# Antibody recognition of a Nitrosopumilus polyketide cyclase

The target is a polyketide cyclase from Nitrosopumilus, possibly a single domain of the protein. The site is a surface of strands with adjoining helices and loops, rich in lysine and arginine.

Target sequence: MSKTSLYNDKHIQIFDDKIHFKSWCLPWGKKDVKLSHVRKISEKKMGLFSGRLRISGSNNFKDWFHFDATRPTKTKAIVLETDFQIYKRLWITPERHSMAFNVLKKLI

Starting antibody Fv: VH: QVQLVQSGAEVKKPGASVKVSCKASGYTFTFHNIHWVRQAPGQGLEWMGRIDLNSGSTKYAPRLQDRVTMTRDTSTSTVYMELSSLRSEDTAVYYCAREKQYTLDYWGQGTTVTVSS VL: DVVMTQSPLSLPVTLGQPASISCKSSQSLVNDLGDNELNWFQQRPGQSPRRLIYEASNRSSGVPDRFSGSGSGTDFTLKISRVEAEDVGVYYCMQTLQGPWTFGQGTRLEIK

Structure prediction before any mutation:
Amino acid sequence: MSKTSLYNDKHIQIFDDKIHFKSWCLPWGKKDVKLSHVRKISEKKMGLFSGRLRISGSNNFKDWFHFDATRPTKTKAIVLETDFQIYKRLWITPERHSMAFNVLKKLI
Amino acid sequence: QVQLVQSGAEVKKPGASVKVSCKASGYTFTFHNIHWVRQAPGQGLEWMGRIDLNSGSTKYAPRLQDRVTMTRDTSTSTVYMELSSLRSEDTAVYYCAREKQYTLDYWGQGTTVTVSS
Amino acid sequence: DVVMTQSPLSLPVTLGQPASISCKSSQSLVNDLGDNELNWFQQRPGQSPRRLIYEASNRSSGVPDRFSGSGSGTDFTLKISRVEAEDVGVYYCMQTLQGPWTFGQGTRLEIK
Repeated sequence: MSKTSLYNDKHIQIFDDKIHFKSWCLPWGKKDVKLSHVRKISEKKMGLFSGRLRISGSNNFKDWFHFDATRPTKTKAIVLETDFQIYKRLWITPERHSMAFNVLKKLI
Repeated sequence: QVQLVQSGAEVKKPGASVKVSCKASGYTFTFHNIHWVRQAPGQGLEWMGRIDLNSGSTKYAPRLQDRVTMTRDTSTSTVYMELSSLRSEDTAVYYCAREKQYTLDYWGQGTTVTVSS
Repeated sequence: DVVMTQSPLSLPVTLGQPASISCKSSQSLVNDLGDNELNWFQQRPGQSPRRLIYEASNRSSGVPDRFSGSGSGTDFTLKISRVEAEDVGVYYCMQTLQGPWTFGQGTRLEIK
């Protein structure tokens, strides 16, 4: 059974109940995050040394970046604050930032 | 339309318990925590605690932690707050409220609980 | 616990005039992403509280633009540019930075 996504790009899909990451840590590694775990969304700027150069992963116990080899060309991210015990903040860099953000705002 | 509908008024004696219900509708029940806030007559608002409706986990105000229990029934989209060992100081209007983006965006109509001997 | 202190506690205002309510917290309400976790609520007589402002300055949907919030860190202000009769009620600030969530004492706004 196929489920039509509300947003789709090369890295992520957004559904009415979850975000599907096509590339989580590695380019082929997939991950689903249920929207029921997302408590807050916001938009934040990234600096060169505070996120833009990070292909994936984390340098602390709080922030996680999905795989995105083109993140250095981007200046903004959507931050998903979750109820997870570790890596509570998920930083996503959609290809169409405003579209993805507006979809998430309606859902959460 | 988001609605939080609470159970009716209660009159209790000191030492008894009260259980107030809050039925949610108009949104996905498990996406948002529910908080309880009470207001004694002529007084301000006091936060009592909250329940995570996805997991069932709770956090309570330290002053009430020994006496308050919050539960939920996801099949009926209903949250319950039980306060035991009631005292006259517990006379108040009890509100449930929905958490969204770390704030309380919708409130129930309130449930008056009167504790008198 | 984070203590929230409002002033004034009673605020008589003439219709059409501005009103200003102060809220101070015992510690900074800025989270590590730079957001101020401060909210304002209105409680009209006999009614449940209604959220006016979240994150210090964002108006909730359906709240008239005569209401505005400002401030950062420990000092916050709610302003009503032109008070109307329907604005009568008690106004509360609330912090959501850390548990337990705490409210100010309330400011009772009345038309004189």

Binder residues carry H: for the heavy chain or L: for the light chain, and target residues have no prefix. Numbering is sequential along each chain. All structures and changes in binding described here are computed, not measured.

At the start, L:D32, L:D35, L:E37 and L:E55 form salt bridges across a basic patch of K40, K44, K62 and R89. The heavy chain lays H:F31 against L35 and S36, and its CDR-H3 loop against R39 and K40. Each mutant is built on and compared with the working design, the best so far.

## H:D52Q, L:L33D and L:D35Q

Predicted binding for this triple mutant shows a large loss relative to the starting design.

Originally H:D52 pairs with R39, L:D35 pairs with K40 and K44, and L:L33 rests against K44, E81 and R89. The mutant cannot be placed reliably, so its contacts are unknown. Removing the acids plausibly costs salt bridges, while aspartate at L:33 would put negative charge beside E81.

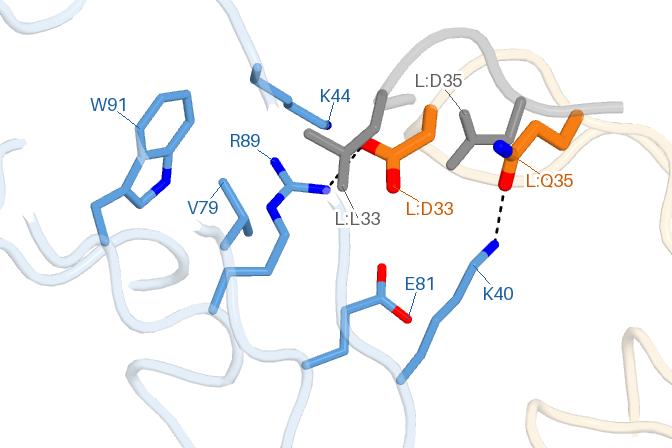
L:L33D and L:D35Q, with old side chains in gray, new ones in orange, and target residues including K40, K44, E81 and R89 in blue. Only one of the repeated predictions is pictured each time, with dashes for its possible hydrogen bonds; some don't hold up in repeat predictions, and the text doesn't count them.

## H:T30I and H:Q101S

In short, H:T30I with H:Q101S is likely to bind far worse.

H:T30 only grazes S36, whereas H:Q101 lies against K40 and hydrogen-bonds to the I41 backbone. No dependable pose emerges for the mutant. Serine may be too short to reach I41, although the isoleucine could also contribute.

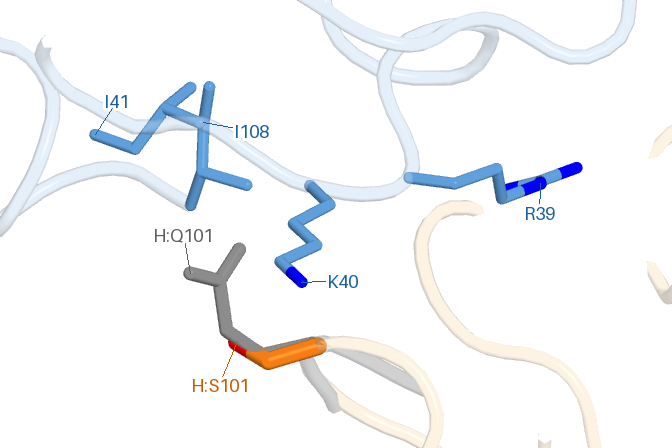
H:Q101S laid onto the earlier design's pose, near R39, K40 and I41.

## H:F31Y, H:D52N and H:K100R

Together these mutations are predicted to be favorable for binding.

H:Y31 keeps the packing against L35 and S36, adds a hydrogen bond to the D16 backbone, and bonds to R39 through its own backbone. H:N52 gives up the salt bridge to R39 but replaces a like-charge approach to D83 with a hydrogen bond, and H:N33 now bonds to R39. H:R100 retains the bond to the I108 backbone, packs against that residue and reaches the K105 backbone, as suits a guanidinium group with several donors.

Any of these changes could underlie the gain. All three carry forward in the new working design.

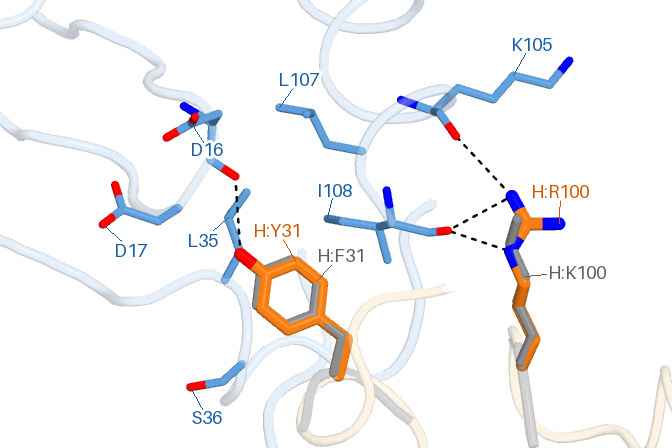
H:F31Y and H:K100R with D16, L35, S36, K105 and I108.

## H:N33E, H:R100V and H:Q101Y

With these three mutations, the Fv is modelled as a much looser binder than the working design.

The original side chains hydrogen-bond to R39 and to the backbone of K105, I108 and I41. The new arrangement is uncertain, but valine cannot replace arginine's donors, and tyrosine may fit poorly where glutamine lies.

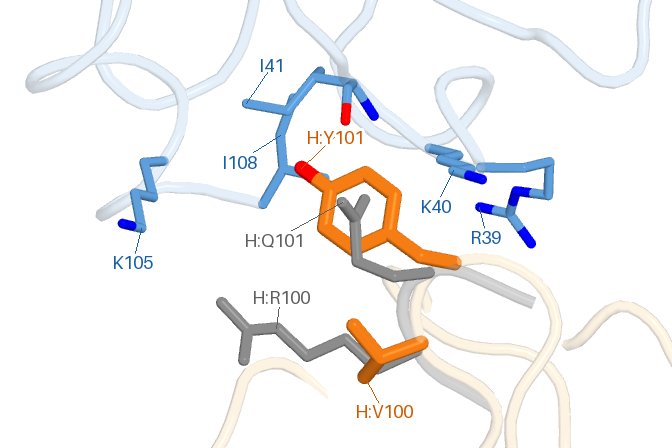
H:Q101Y and H:R100V overlaid on the earlier pose, with K40, I41, K105 and I108.

## H:Y31W and H:Y102L

The computed effect of H:Y31W with H:Y102L on binding is roughly nil.

Tryptophan loses the hydrogen bonds to D16 and R39 but covers D17, L35 and S36. Leucine at H:102 touches only K40, where tyrosine also meets R39 and E81. A new backbone bond between H:Q101 and R39, and packing of L:L33 against W91, may compensate. Neither mutation is kept.

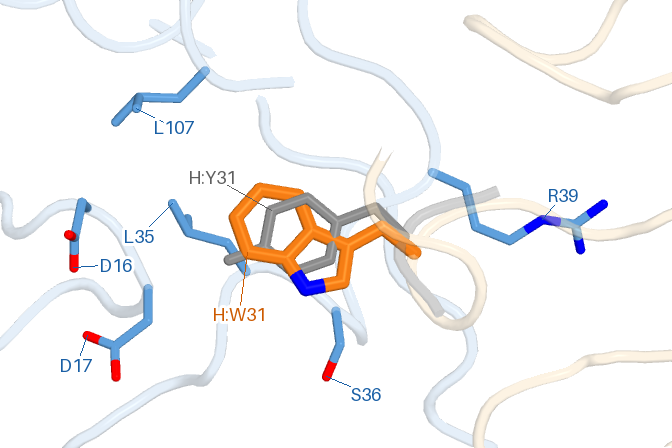
H:Y31W beside D16, D17, L35 and S36.

## H:H32W and H:N33Y

In prediction, this double mutant looks like a step backward.

H:H32 brushes R39 and I108, and tryptophan finds no lasting contact. H:Y33 exchanges asparagine's hydrogen bond to R39 for packing there and a bond to D83. Nearby, H:E99 gains a salt bridge to R39, but H:R50 comes close to the same positive charge, and H:Y31 loses its bonds to D16 and R39. The larger rings may unsettle their neighbors.

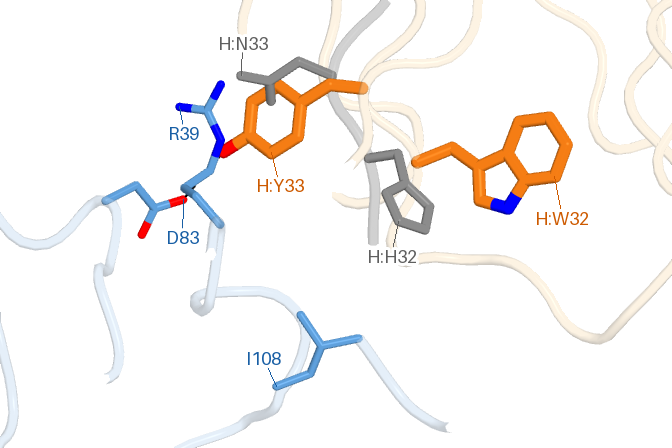
H:N33Y and H:H32W with R39, D83 and I108.

## H:Y31L and L:V30L

For H:Y31L with L:V30L, predicted binding is about on a par with the working design.

Leucine at H:31 preserves the packing against L35 and S36 and the backbone bond to R39, losing the bond to D16. L:30 has no persistent target contact as either residue. The tyrosine hydroxyl therefore appears dispensable, though the working design stays unchanged.

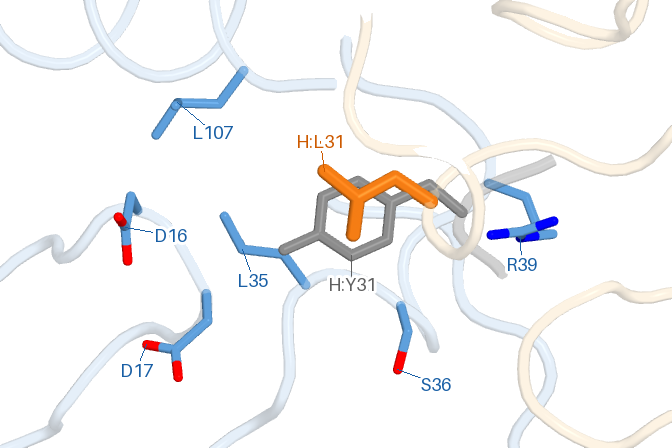
H:Y31L near D16, L35, S36 and R39.

## L:D32S and L:E55H

Put briefly, much worse binding is expected from L:D32S with L:E55H.

L:D32 forms salt bridges with K62 and R89, as L:E55 does with K40. Neither replacement offers a negative charge, and the mutant has no well-defined placement. Weaker attraction to the basic patch is a likely cause.

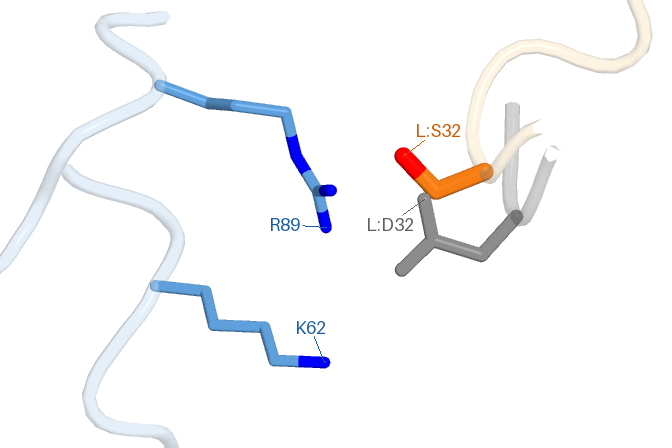
L:D32S superimposed on the earlier pose, beside K62 and R89.

## H:Y102H, L:D32N and L:E55A

This combination is computed to be strongly unfavorable for binding.

The same acids facing K62, R89 and K40 are neutralized, and the ring against R39, K40 and E81 shrinks. No trustworthy pose results. Asparagine nearly matches aspartate in shape, which hints that charge matters at L:32, but the accompanying mutations prevent a firm assignment.

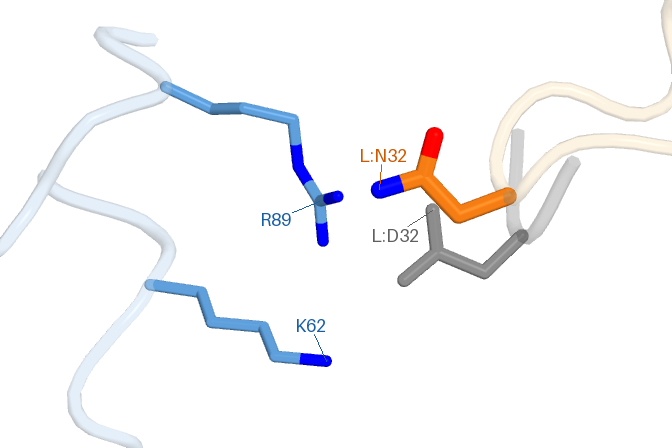
L:D32N placed on the earlier pose, with K62 and R89.

## H:Y102N and L:L33D

The Fv bearing H:Y102N and L:L33D is predicted to hold the target far more loosely than the working design does.

Both original residues lie against E81 and neighboring basic side chains, whose long aliphatic stems offer nonpolar surface. The mutant's contacts remain unresolved. Short polar replacements probably cover those stems poorly, and aspartate may repel E81.

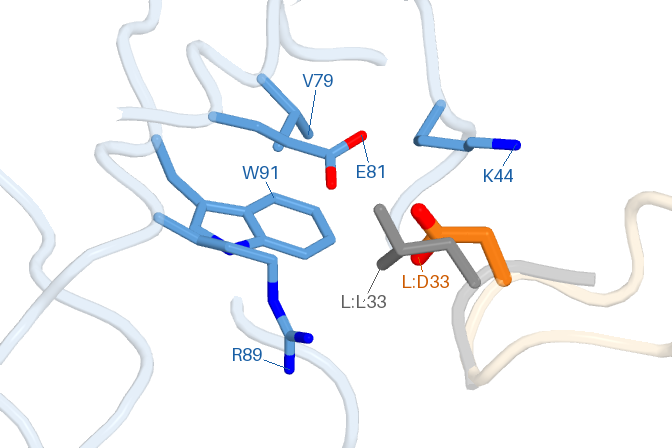
L:L33D laid onto the earlier pose, among K44, V79, E81 and R89.

## H:Y31L and H:N54D

The modelled effect of H:Y31L with H:N54D on binding is favorable.

Aspartate keeps asparagine's hydrogen bond and packing with S36 and adds a salt bridge to K34. H:L31 gives up the bonds to D16 and R39 and settles against L35 and I108. H:H32 also meets I108, and H:N52 bonds to the S36 backbone, although H:N33 releases R39 and H:R50 approaches it.

Since H:Y31L is about neutral alongside L:V30L, the new salt bridge is the likelier source of the gain. Both mutations enter the working design.

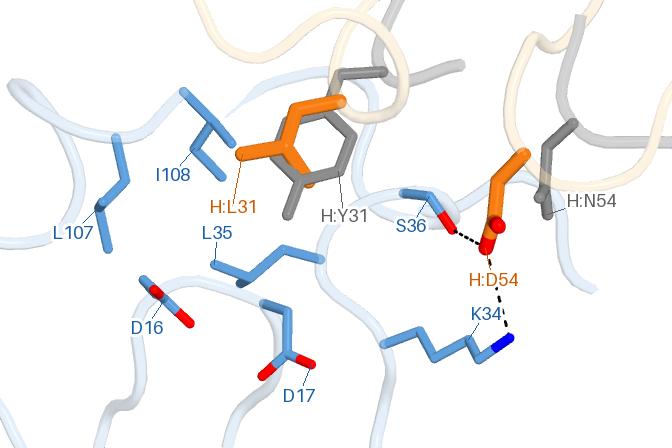
H:Y31L and H:N54D with K34, L35, S36 and I108.

## H:R100K and H:Q101S

As modelled, this pair looks like a long step backward.

Lysine still engages I108 but misses the K105 backbone. Serine keeps the main-chain bond to R39 and the contact with K40, but not the bond to I41. Elsewhere, H:N52 loses its bond to S36, and packing lapses between H:E99 and R39 and between L:L33 and V79. Conserving charge and polarity seems insufficient when side chains must reach fixed backbone atoms.

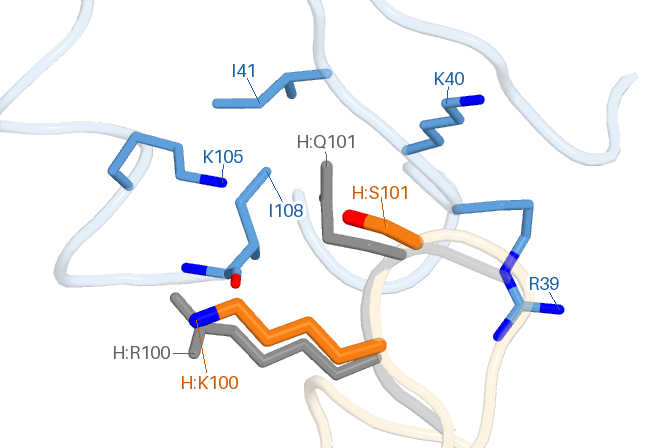
H:Q101S and H:R100K with R39, K40, I41, K105 and I108.

## H:L31K and H:D54N

Computed binding for this mutant falls far below that of the working design.

Lysine trades leucine's packing against L35 and I108 for a hydrogen bond to the L107 backbone. Asparagine loses the K34 salt bridge and only skims S36, while H:H32 and H:N52 lose their holds on I108 and S36. Earlier working designs tolerate H:N54, so a charge beside the nonpolar patch probably adds to the damage.

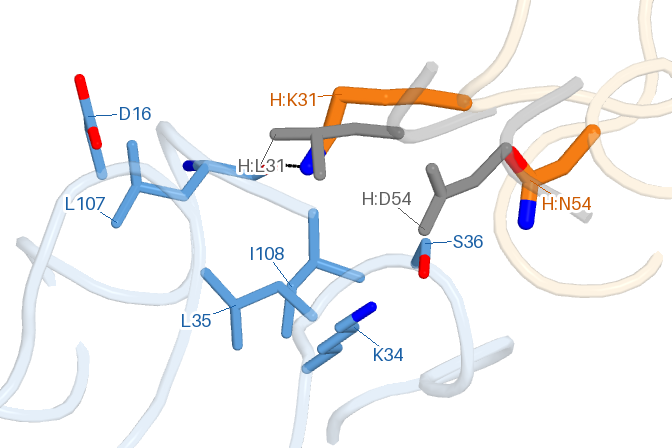
H:L31K and H:D54N near K34, L35, S36, L107 and I108.

## H:T30Q, H:D54S and H:Y102Q

The forecast for these three mutations is worse binding.

H:30 remains at the fringe of S36. Serine at H:54 keeps a hydrogen bond to S36 without the salt bridge to K34, and glutamine at H:102 makes only glancing contact with R39, K40 and E81. H:L31 also slips off I108. Lost charge pairing and thinner packing may both contribute.

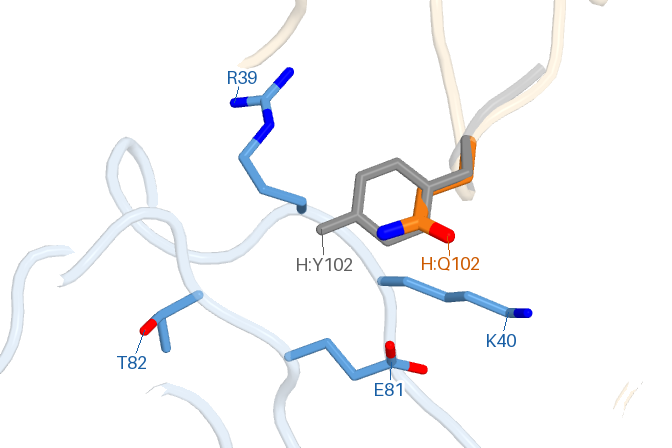
H:Y102Q beside R39, K40, E81 and T82.

## H:L31I, L:D32E and L:L33I

This set of mutations is predicted to be unfavorable for binding.

Glutamate at L:32 preserves the salt bridges to K62 and R89. The isoleucines keep part of the leucine packing, but H:31 loses I108 and L:33 loses V79, and H:E99 no longer packs against R39. Branching closer to the backbone may suit these surfaces less well, though neither isoleucine is tested alone.

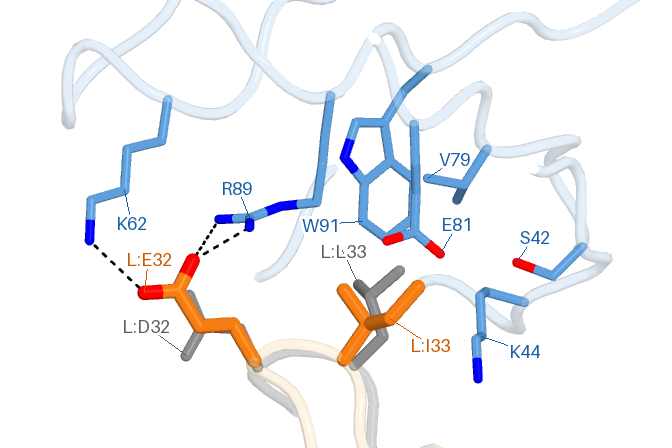
L:L33I and L:D32E with K44, K62, V79, E81 and R89.

## The final design and the preferences of the site

The best design overall carries H:F31L, H:D52N, H:N54D and H:K100R. It is predicted to bind far better than the start, with moderate confidence in the modelled interface.

Final sequence: VH: QVQLVQSGAEVKKPGASVKVSCKASGYTFTLHNIHWVRQAPGQGLEWMGRINLDSGSTKYAPRLQDRVTMTRDTSTSTVYMELSSLRSEDTAVYYCARERQYTLDYWGQGTTVTVSS VL: DVVMTQSPLSLPVTLGQPASISCKSSQSLVNDLGDNELNWFQQRPGQSPRRLIYEASNRSSGVPDRFSGSGSGTDFTLKISRVEAEDVGVYYCMQTLQGPWTFGQGTRLEIK

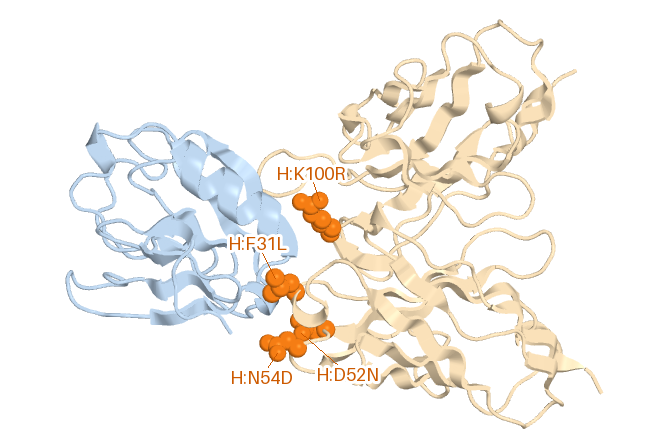
The whole final complex, with the target in pale blue, the binder in pale orange and side chains that differ from the start as orange spheres.

The predictions favor acids opposite the target's basic residues: L:D32 at K62 and R89, L:D35, L:E37 and L:E55 around K40, H:E99 at R39, and H:D54 at K34. Near acidic D83, the better designs carry neutral H:N52. They also have long hydrogen-bonding side chains, H:R100 and H:Q101, that reach the backbone of K105, I108 and I41.

Packing completes the interface, with leucine favored at L:33, leucine or an aromatic residue at H:31, and tyrosine, or perhaps leucine, at H:102. Because the mutations come in groups, each preference is an inference. On that footing, the predictions argue against neutralizing the light-chain acids, shortening H:100 or H:101, putting small polar residues at H:102, or placing charge at H:31 or L:33.